Student: The target is an MmcQ/YjbR family DNA-binding protein from Micrococcales: MNGHEVQEFGIRLANLLPAVTQTNPFGPETEVFRVADRVFMLTSEIGMGEVVSLKCEPEYGLALRQEHESIIPGYHLNKRHWISIAGGASITEELLRDLVINSYELVIEKLPKKQRPLRAVIDETYATLPAEFGTPGFL

The starting design is a 68-residue minibinder: MKIKLSKEDEEIINELAKQARENETEFDISTEEARQLLAAAETYLEILDISDTDIDEAIYVLKEILKR

Backbone model:
Amino acid sequence: MNGHEVQEFGIRLANLLPAVTQTNPFGPETEVFRVADRVFMLTSEIGMGEVVSLKCEPEYGLALRQEHESIIPGYHLNKRHWISIAGGASITEELLRDLVINSYELVIEKLPKKQRPLRAVIDETYATLPAEFGTPGFL
Amino acid sequence: MKIKLSKEDEEIINELAKQARENETEFDISTEEARQLLAAAETYLEILDISDTDIDEAIYVLKEILKR
């Protein structure tokens, strides 16, 4: 996927997820996506082009950066907990979908129970995603 | 393009923190400006996973302004 395709895919997927909001606290060229009141995704443009930035478990993020040339430590983010995904030949829609969902689920897990979207609504969303997003693996 | 507080926002944050330390009770900032700056400051600390004394004091002041 190229950088524009990465951002377009990430934005479209994130906006289908329950309780997601999009704001621009740093100005119009950086978009910040929250589930409830916690950040799980950003979109921006850097020296490598258009990117999507996501939360990731530190060990998994390290493995992803070793495997994918266009996955880097979170650009201007906490480098242990964030990755930034630029366009690259190894970046597939299946990988990007799984990473967006992984970040969304990590943030939900840290929310107070009363602030979490209902699991039944989330599961129905995954089951009914448009064909272009495929079917998530077992979550 | 950078995911950062603007120079203008940093200057306002530093001034609010200074005024708070000096126990000032009047702040020259509109409700809408306060709301926008609070969003930027809180998001900045969240995505870096840091604390900063001046930013935390400015956030406290901004929240007090918005409580009215």

How does it sit?

Tutor: Mostly on its second helix. Binder A40, T43 and Y44 cover the target's P25–F26 loop, E46 reaches target R34, R38 and V39, and binder residues 47–49 meet target L77 and N78. Near the binder's N-terminus, I3 touches target F26 and H76. All structures and outcomes here come from computation, not experiment.

Student: The first step is I3Y/E46D. Besides those I3 contacts, E46 makes a salt bridge with target R34 and a hydrogen bond to the backbone of target V39. Would the variant bind more weakly or more strongly?

Tutor: More weakly, the prediction says, so the start remains the incumbent, our best design so far. No reliable binding arrangement emerges, and the two replacements cannot be separated here.

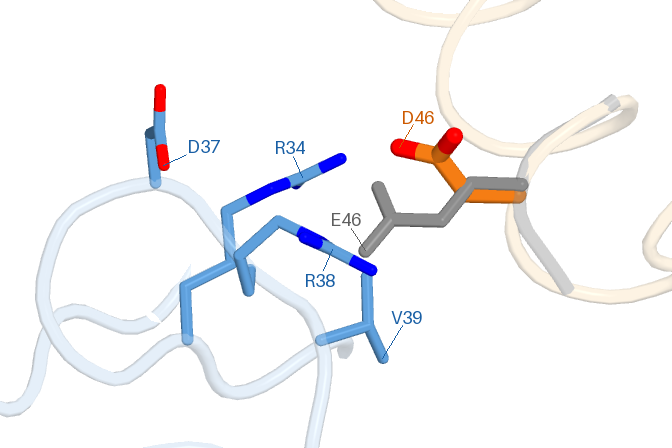
E46D overlaid on the earlier pose near target R34, R38 and V39, with the old side chain gray, the new orange and target residues blue. In every panel, a dashed line is a polar contact in that particular model; the description keeps to bonds found in a majority of the models.

Student: Does E46D alone, changing that same glutamate, outperform the incumbent?

Tutor: No, it is predicted to underperform, again without a dependable pose. Aspartate keeps the charge but is one carbon shorter, so reach probably matters.

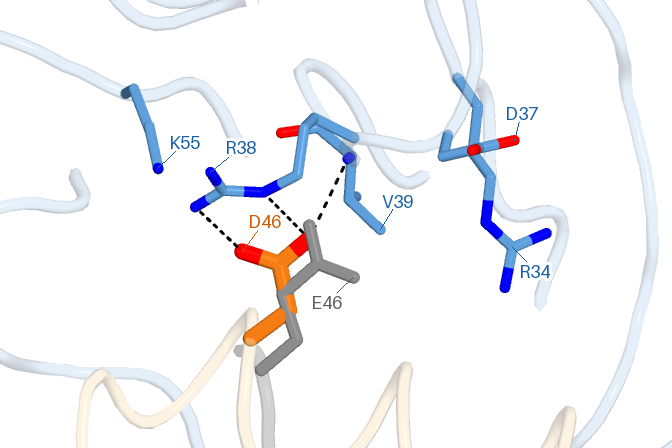
E46D beside target R34, D37, R38 and V39.

Student: Binder A39 grazes target P25, while T43 touches target P25, F26 and V32 and hydrogen-bonds to R34. How does A39E/T43I affect the favourability of binding?

Tutor: It goes up in the model, making this the incumbent. E39 hydrogen-bonds to target T23 and forms a salt bridge with R34, which binder E46 gives up. I43 lies against target F26, V32, R34 and V39. A long polar side chain at the edge and a hydrophobic one over the nonpolar patch plausibly suit this surface, though neither is isolated.

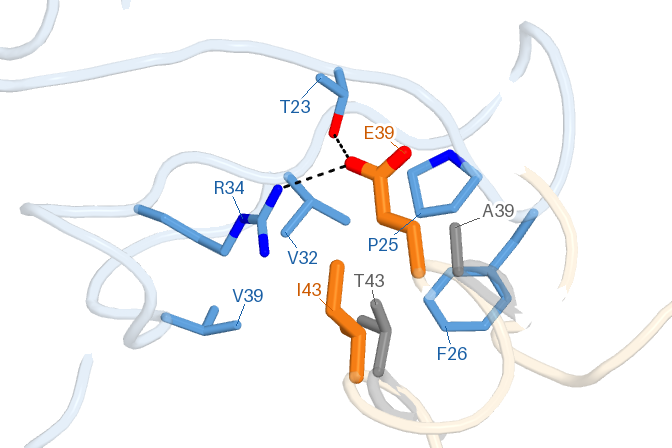
A39E and T43I among target T23, P25, F26, V32, R34 and V39.

Student: Binder K4 only brushes target F26, and Q36 has no lasting contact. Does K4R/Q36R weaken the interaction?

Tutor: No, the predicted interaction tightens, and both are kept. R4 still just skims target F26, while R36 rests on target P25 and hydrogen-bonds to its backbone. Arginine's reach may help, but binder M1 also gains a backbone hydrogen bond with target E45, so credit is uncertain.

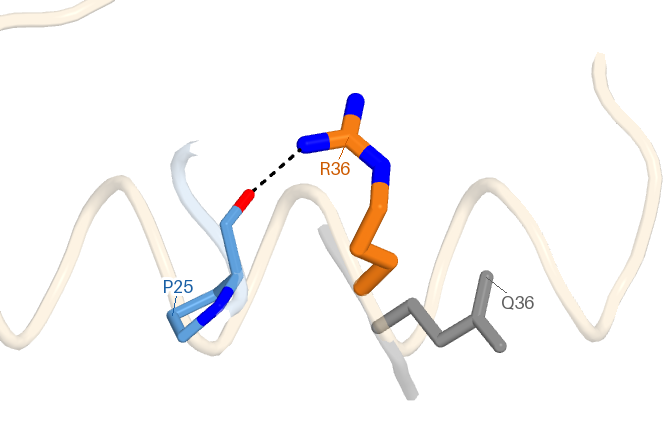
Q36R beside target P25.

Student: Binder E39 holds target T23 and R34, and E46 holds target R38 and V39. Is E39L/E46Y expected to enhance or reduce affinity?

Tutor: To reduce it, so the incumbent stays. The binder sits differently, and neither new residue keeps a stable contact. Leucine's side chain cannot hydrogen-bond, and tyrosine may be too bulky for the glutamate's place.

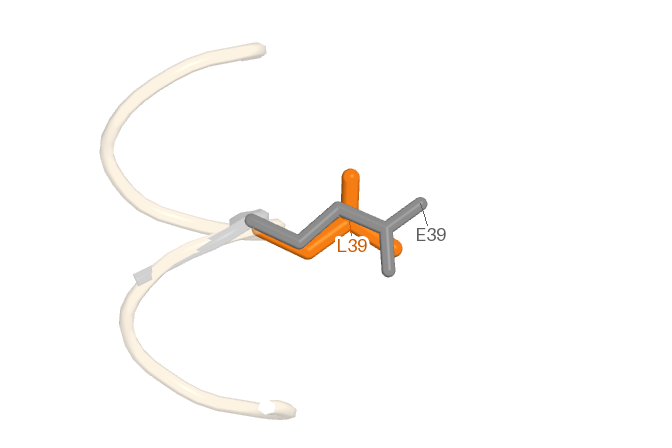
E39L, with the old binder overlaid on the new pose and no target residue near enough to draw.

Student: Binder I3 now touches target F26, T30, L42 and S44. What would you expect from I3M?

Tutor: I would expect stronger binding, and it is carried forward. M3 moves against target H76, hydrogen-bonding to it through the binder backbone. Binder L5 and I47 pick up target F26, although M1 loses its hydrogen bond. Unbranched, flexible methionine may let the N-terminal loop settle better.

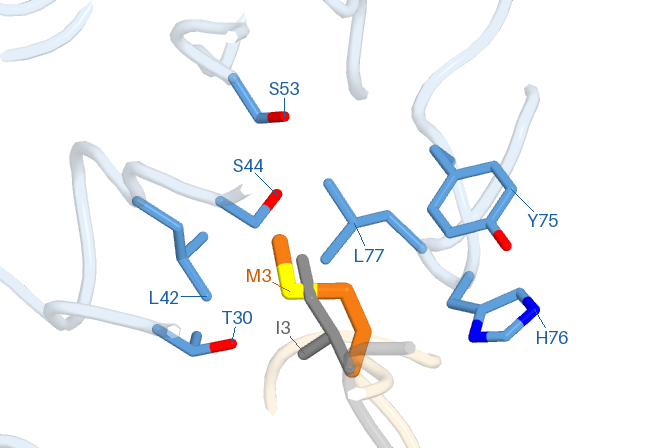
I3M near target T30, L42, S44 and H76.

Student: Binder E46 still lies against target R38 and bonds to the V39 backbone. Would E46I bind more weakly or more strongly?

Tutor: Far more weakly, by prediction, and it is dropped. The binder has no convincing placement. Isoleucine offers neither a charge nor a side-chain hydrogen bond, which this site seems to need.

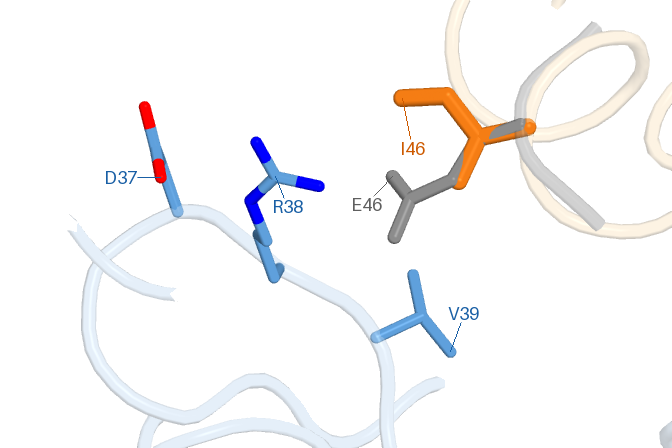
E46I beside target D37, R38 and V39.

Student: Binder loop residues M1 and E24 have no consistent target contact. Does M1Q/E24N outperform the incumbent?

Tutor: Yes, in the prediction, and it takes over. Neither Q1 nor N24 engages the target steadily, so the contacts do not explain the gain.

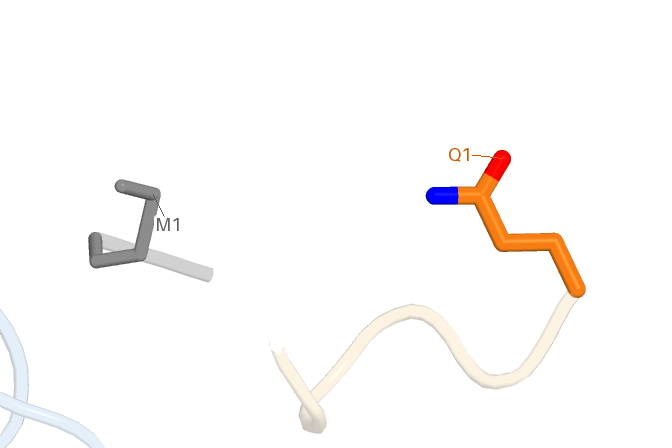
M1Q, with the old binder overlaid on the new pose and no target residue near enough to draw.

Student: Binder M3 touches target H76. I47 touches target F26, V39 and L77, with backbone hydrogen bonds to N78 and W82. How does M3V/I47V affect the favourability of binding?

Tutor: It is computed to go down, so neither is kept. V3 meets target F26 and L77, while V47 touches target W82 but loses F26. Binder R4 also loses its hold on target F26, H76 and the Y75 backbone. The shorter side chains may fill this region less well.

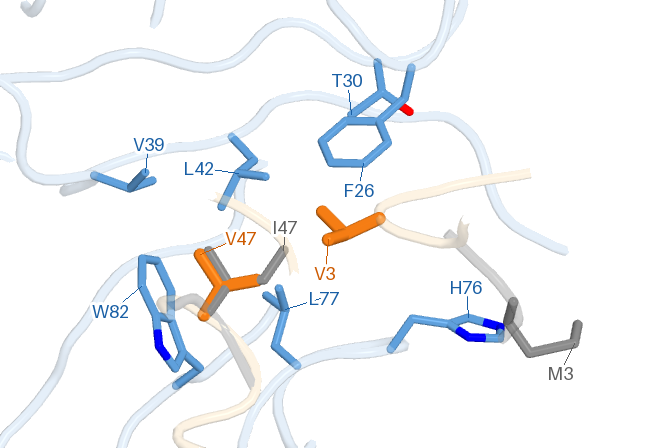
M3V and I47V among target F26, V39, H76, L77 and W82.

Student: I47V/V61A pairs that same isoleucine replacement with one in the third helix, where V61 has no regular target contact. Does it weaken the interaction?

Tutor: Yes, as modelled, and the incumbent stands. V47 keeps both backbone bonds but again misses target F26, and binder R4 loses target F26 and Y75. The repeat points toward valine being too short, though V61A could affect the binder's fold.

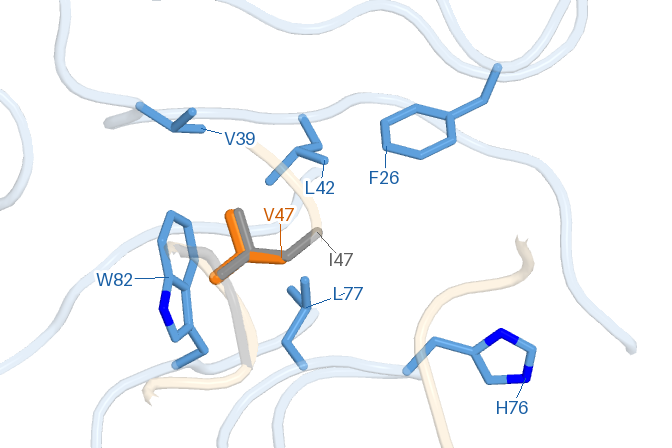
I47V near target F26, V39, L77 and W82.

Student: Binder L48 rests on target L77, its backbone bonded to N78, while K18 in the first helix has no steady partner. Should K18R/L48K enhance or reduce affinity?

Tutor: It is expected to reduce it, and is set aside. K48 bonds to the backbone of target H76 but leaves L77, and binder I47 loses its bond to target W82. The new polar contact apparently does not repay the lost hydrophobic packing.

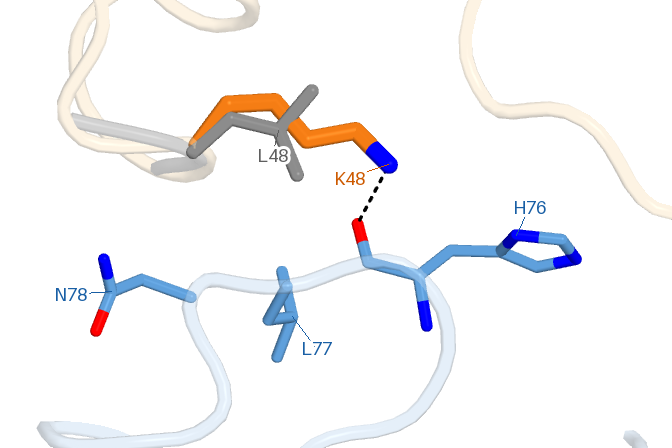
L48K beside target H76, L77 and N78.

Student: What would you expect from I47V/L48K, which changes two residues lying against target L77?

Tutor: Weaker predicted binding, so nothing is kept. V47 again lacks target F26, and K48 trades target L77 and N78 for the H76 backbone. Both changes probably thin the hydrophobic contact at the helix end.

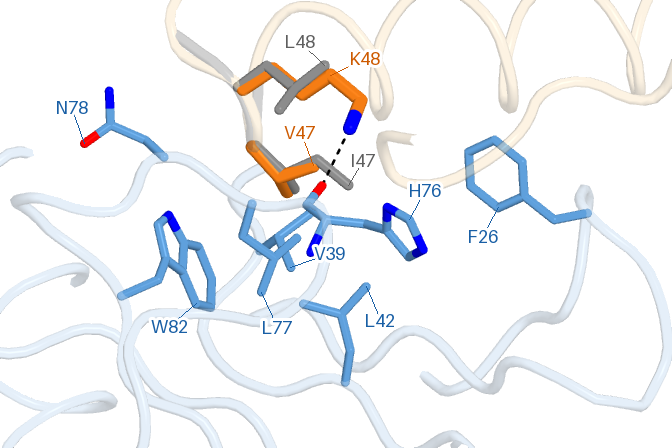
I47V and L48K among target F26, H76, L77, N78 and W82.

Student: Binder I47 spans target F26, V39 and L77, and D49, just past the helix, touches target N78. Would I47L/D49L bind more weakly or more strongly?

Tutor: Far more weakly in the model, so the incumbent holds. There is no trustworthy pose to inspect. Leucine's different branching may fit position 47 poorly, or the loop may need its polar aspartate.

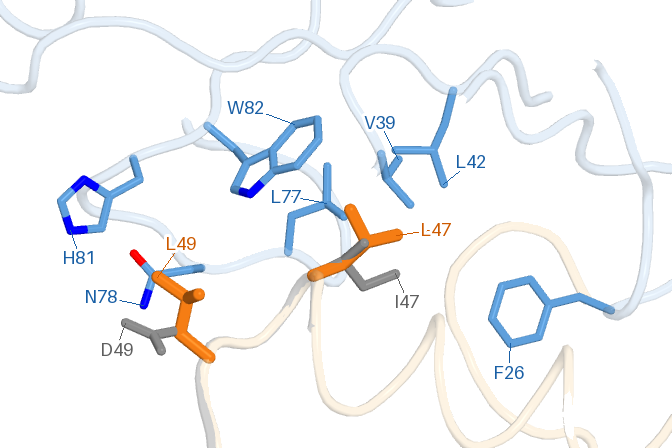
I47L and D49L overlaid on the earlier pose near target F26, V39, L77 and N78.

Student: Neither binder K2, in the N-terminal loop, nor E57, in the third helix, has a persistent contact. Does K2G/E57Q outperform the incumbent?

Tutor: No, predicted performance is on par, and the incumbent stays. The G2 backbone bonds to target T30, and binder M3 gains target L42, Y75 and L77, but binder R4 and L5 lose contacts. The gains and losses may cancel.

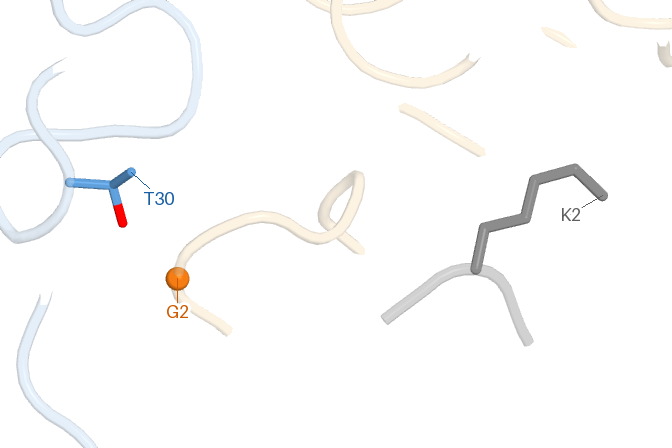
K2G near target T30, with the old binder overlaid on the new pose.

Student: Binder L5 leans on target F26, and E39 engages target T23, P25 and R34. How does L5V/E39H affect the favourability of binding?

Tutor: It falls sharply in the prediction, and the pair is discarded. No clear pose emerges. Histidine's ring may not reproduce glutamate's hydrogen bonding, and valine may fall short of target F26.

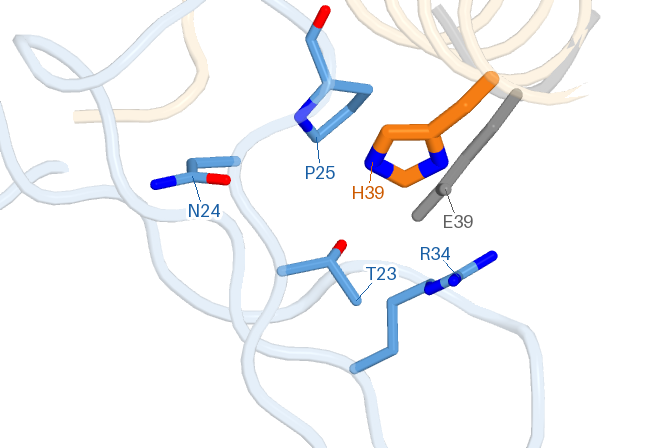
E39H overlaid on the earlier pose near target T23, P25 and R34.

Student: E39Q/L48M changes that same glutamate and the leucine on target L77. Does it weaken the interaction?

Tutor: No, the modelled interaction is essentially unaffected, and the incumbent remains. Q39 keeps target T23 and P25 without the R34 salt bridge, and M48 preserves leucine's contacts. This suggests that shape and hydrogen bonding matter more than charge at binder position 39.

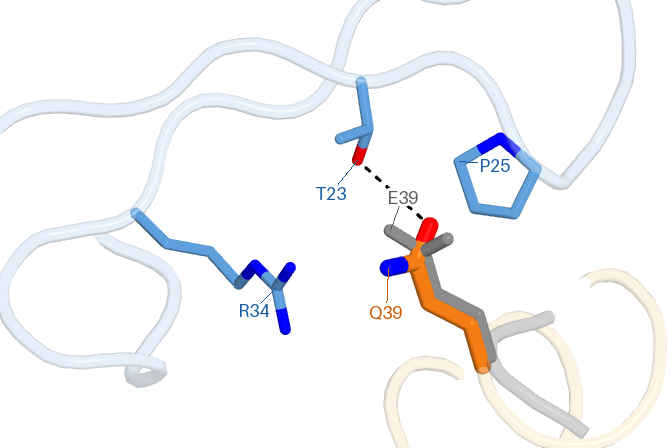
E39Q beside target T23, P25 and R34.

Student: Binder A40 sits against target P25 and F26. E46 now has a salt bridge with target R38 alongside its bond to V39. Is A40V/E46V expected to enhance or reduce affinity?

Tutor: It is expected to reduce it greatly, and is not adopted. The binder cannot be placed with confidence. Valine removes the polar contacts, as E46I does, and extra bulk at binder position 40 may crowd the target loop.

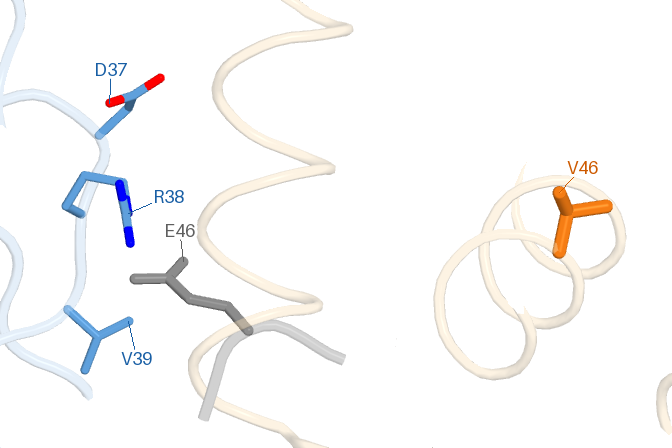
E46V overlaid on the earlier pose near target D37, R38 and V39.

Student: Which design is best overall?

Tutor: The one carrying M1Q/I3M/K4R/E24N/Q36R/A39E/T43I, which has a confidently modelled interface and is predicted to bind far better than the start: QKMRLSKEDEEIINELAKQARENNTEFDISTEEARRLLEAAEIYLEILDISDTDIDEAIYVLKEILKR

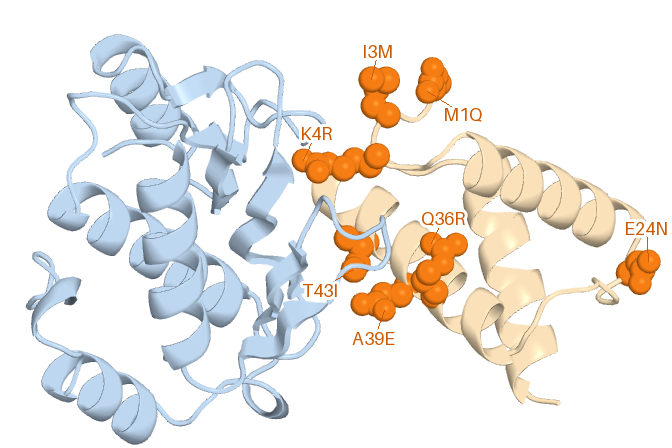
The final complex, with the target pale blue, the binder pale orange and side chains that differ from the start as orange spheres.

Student: So what does this target want from a binder?

Tutor: The predictions favour a hydrophobic helix face, with binder A40, I43, Y44, I47 and L48 covering target P25, F26, V32, V39 and L77. Methionine seems tolerated at binder position 48. Around that face they favour long polar side chains: E46 for target R38 and the V39 backbone, glutamate or glutamine at 39 for target T23, and perhaps R36 for the backbone of target P25. In the binder's N-terminal loop they favour M3, which with R4 and L5 covers target F26, Y75 and H76.

They argue most directly against shortening binder E46 or making it hydrophobic. On the evidence of paired replacements only, they also discourage valine or leucine at 47, lysine at 48, and leucine or histidine at 39.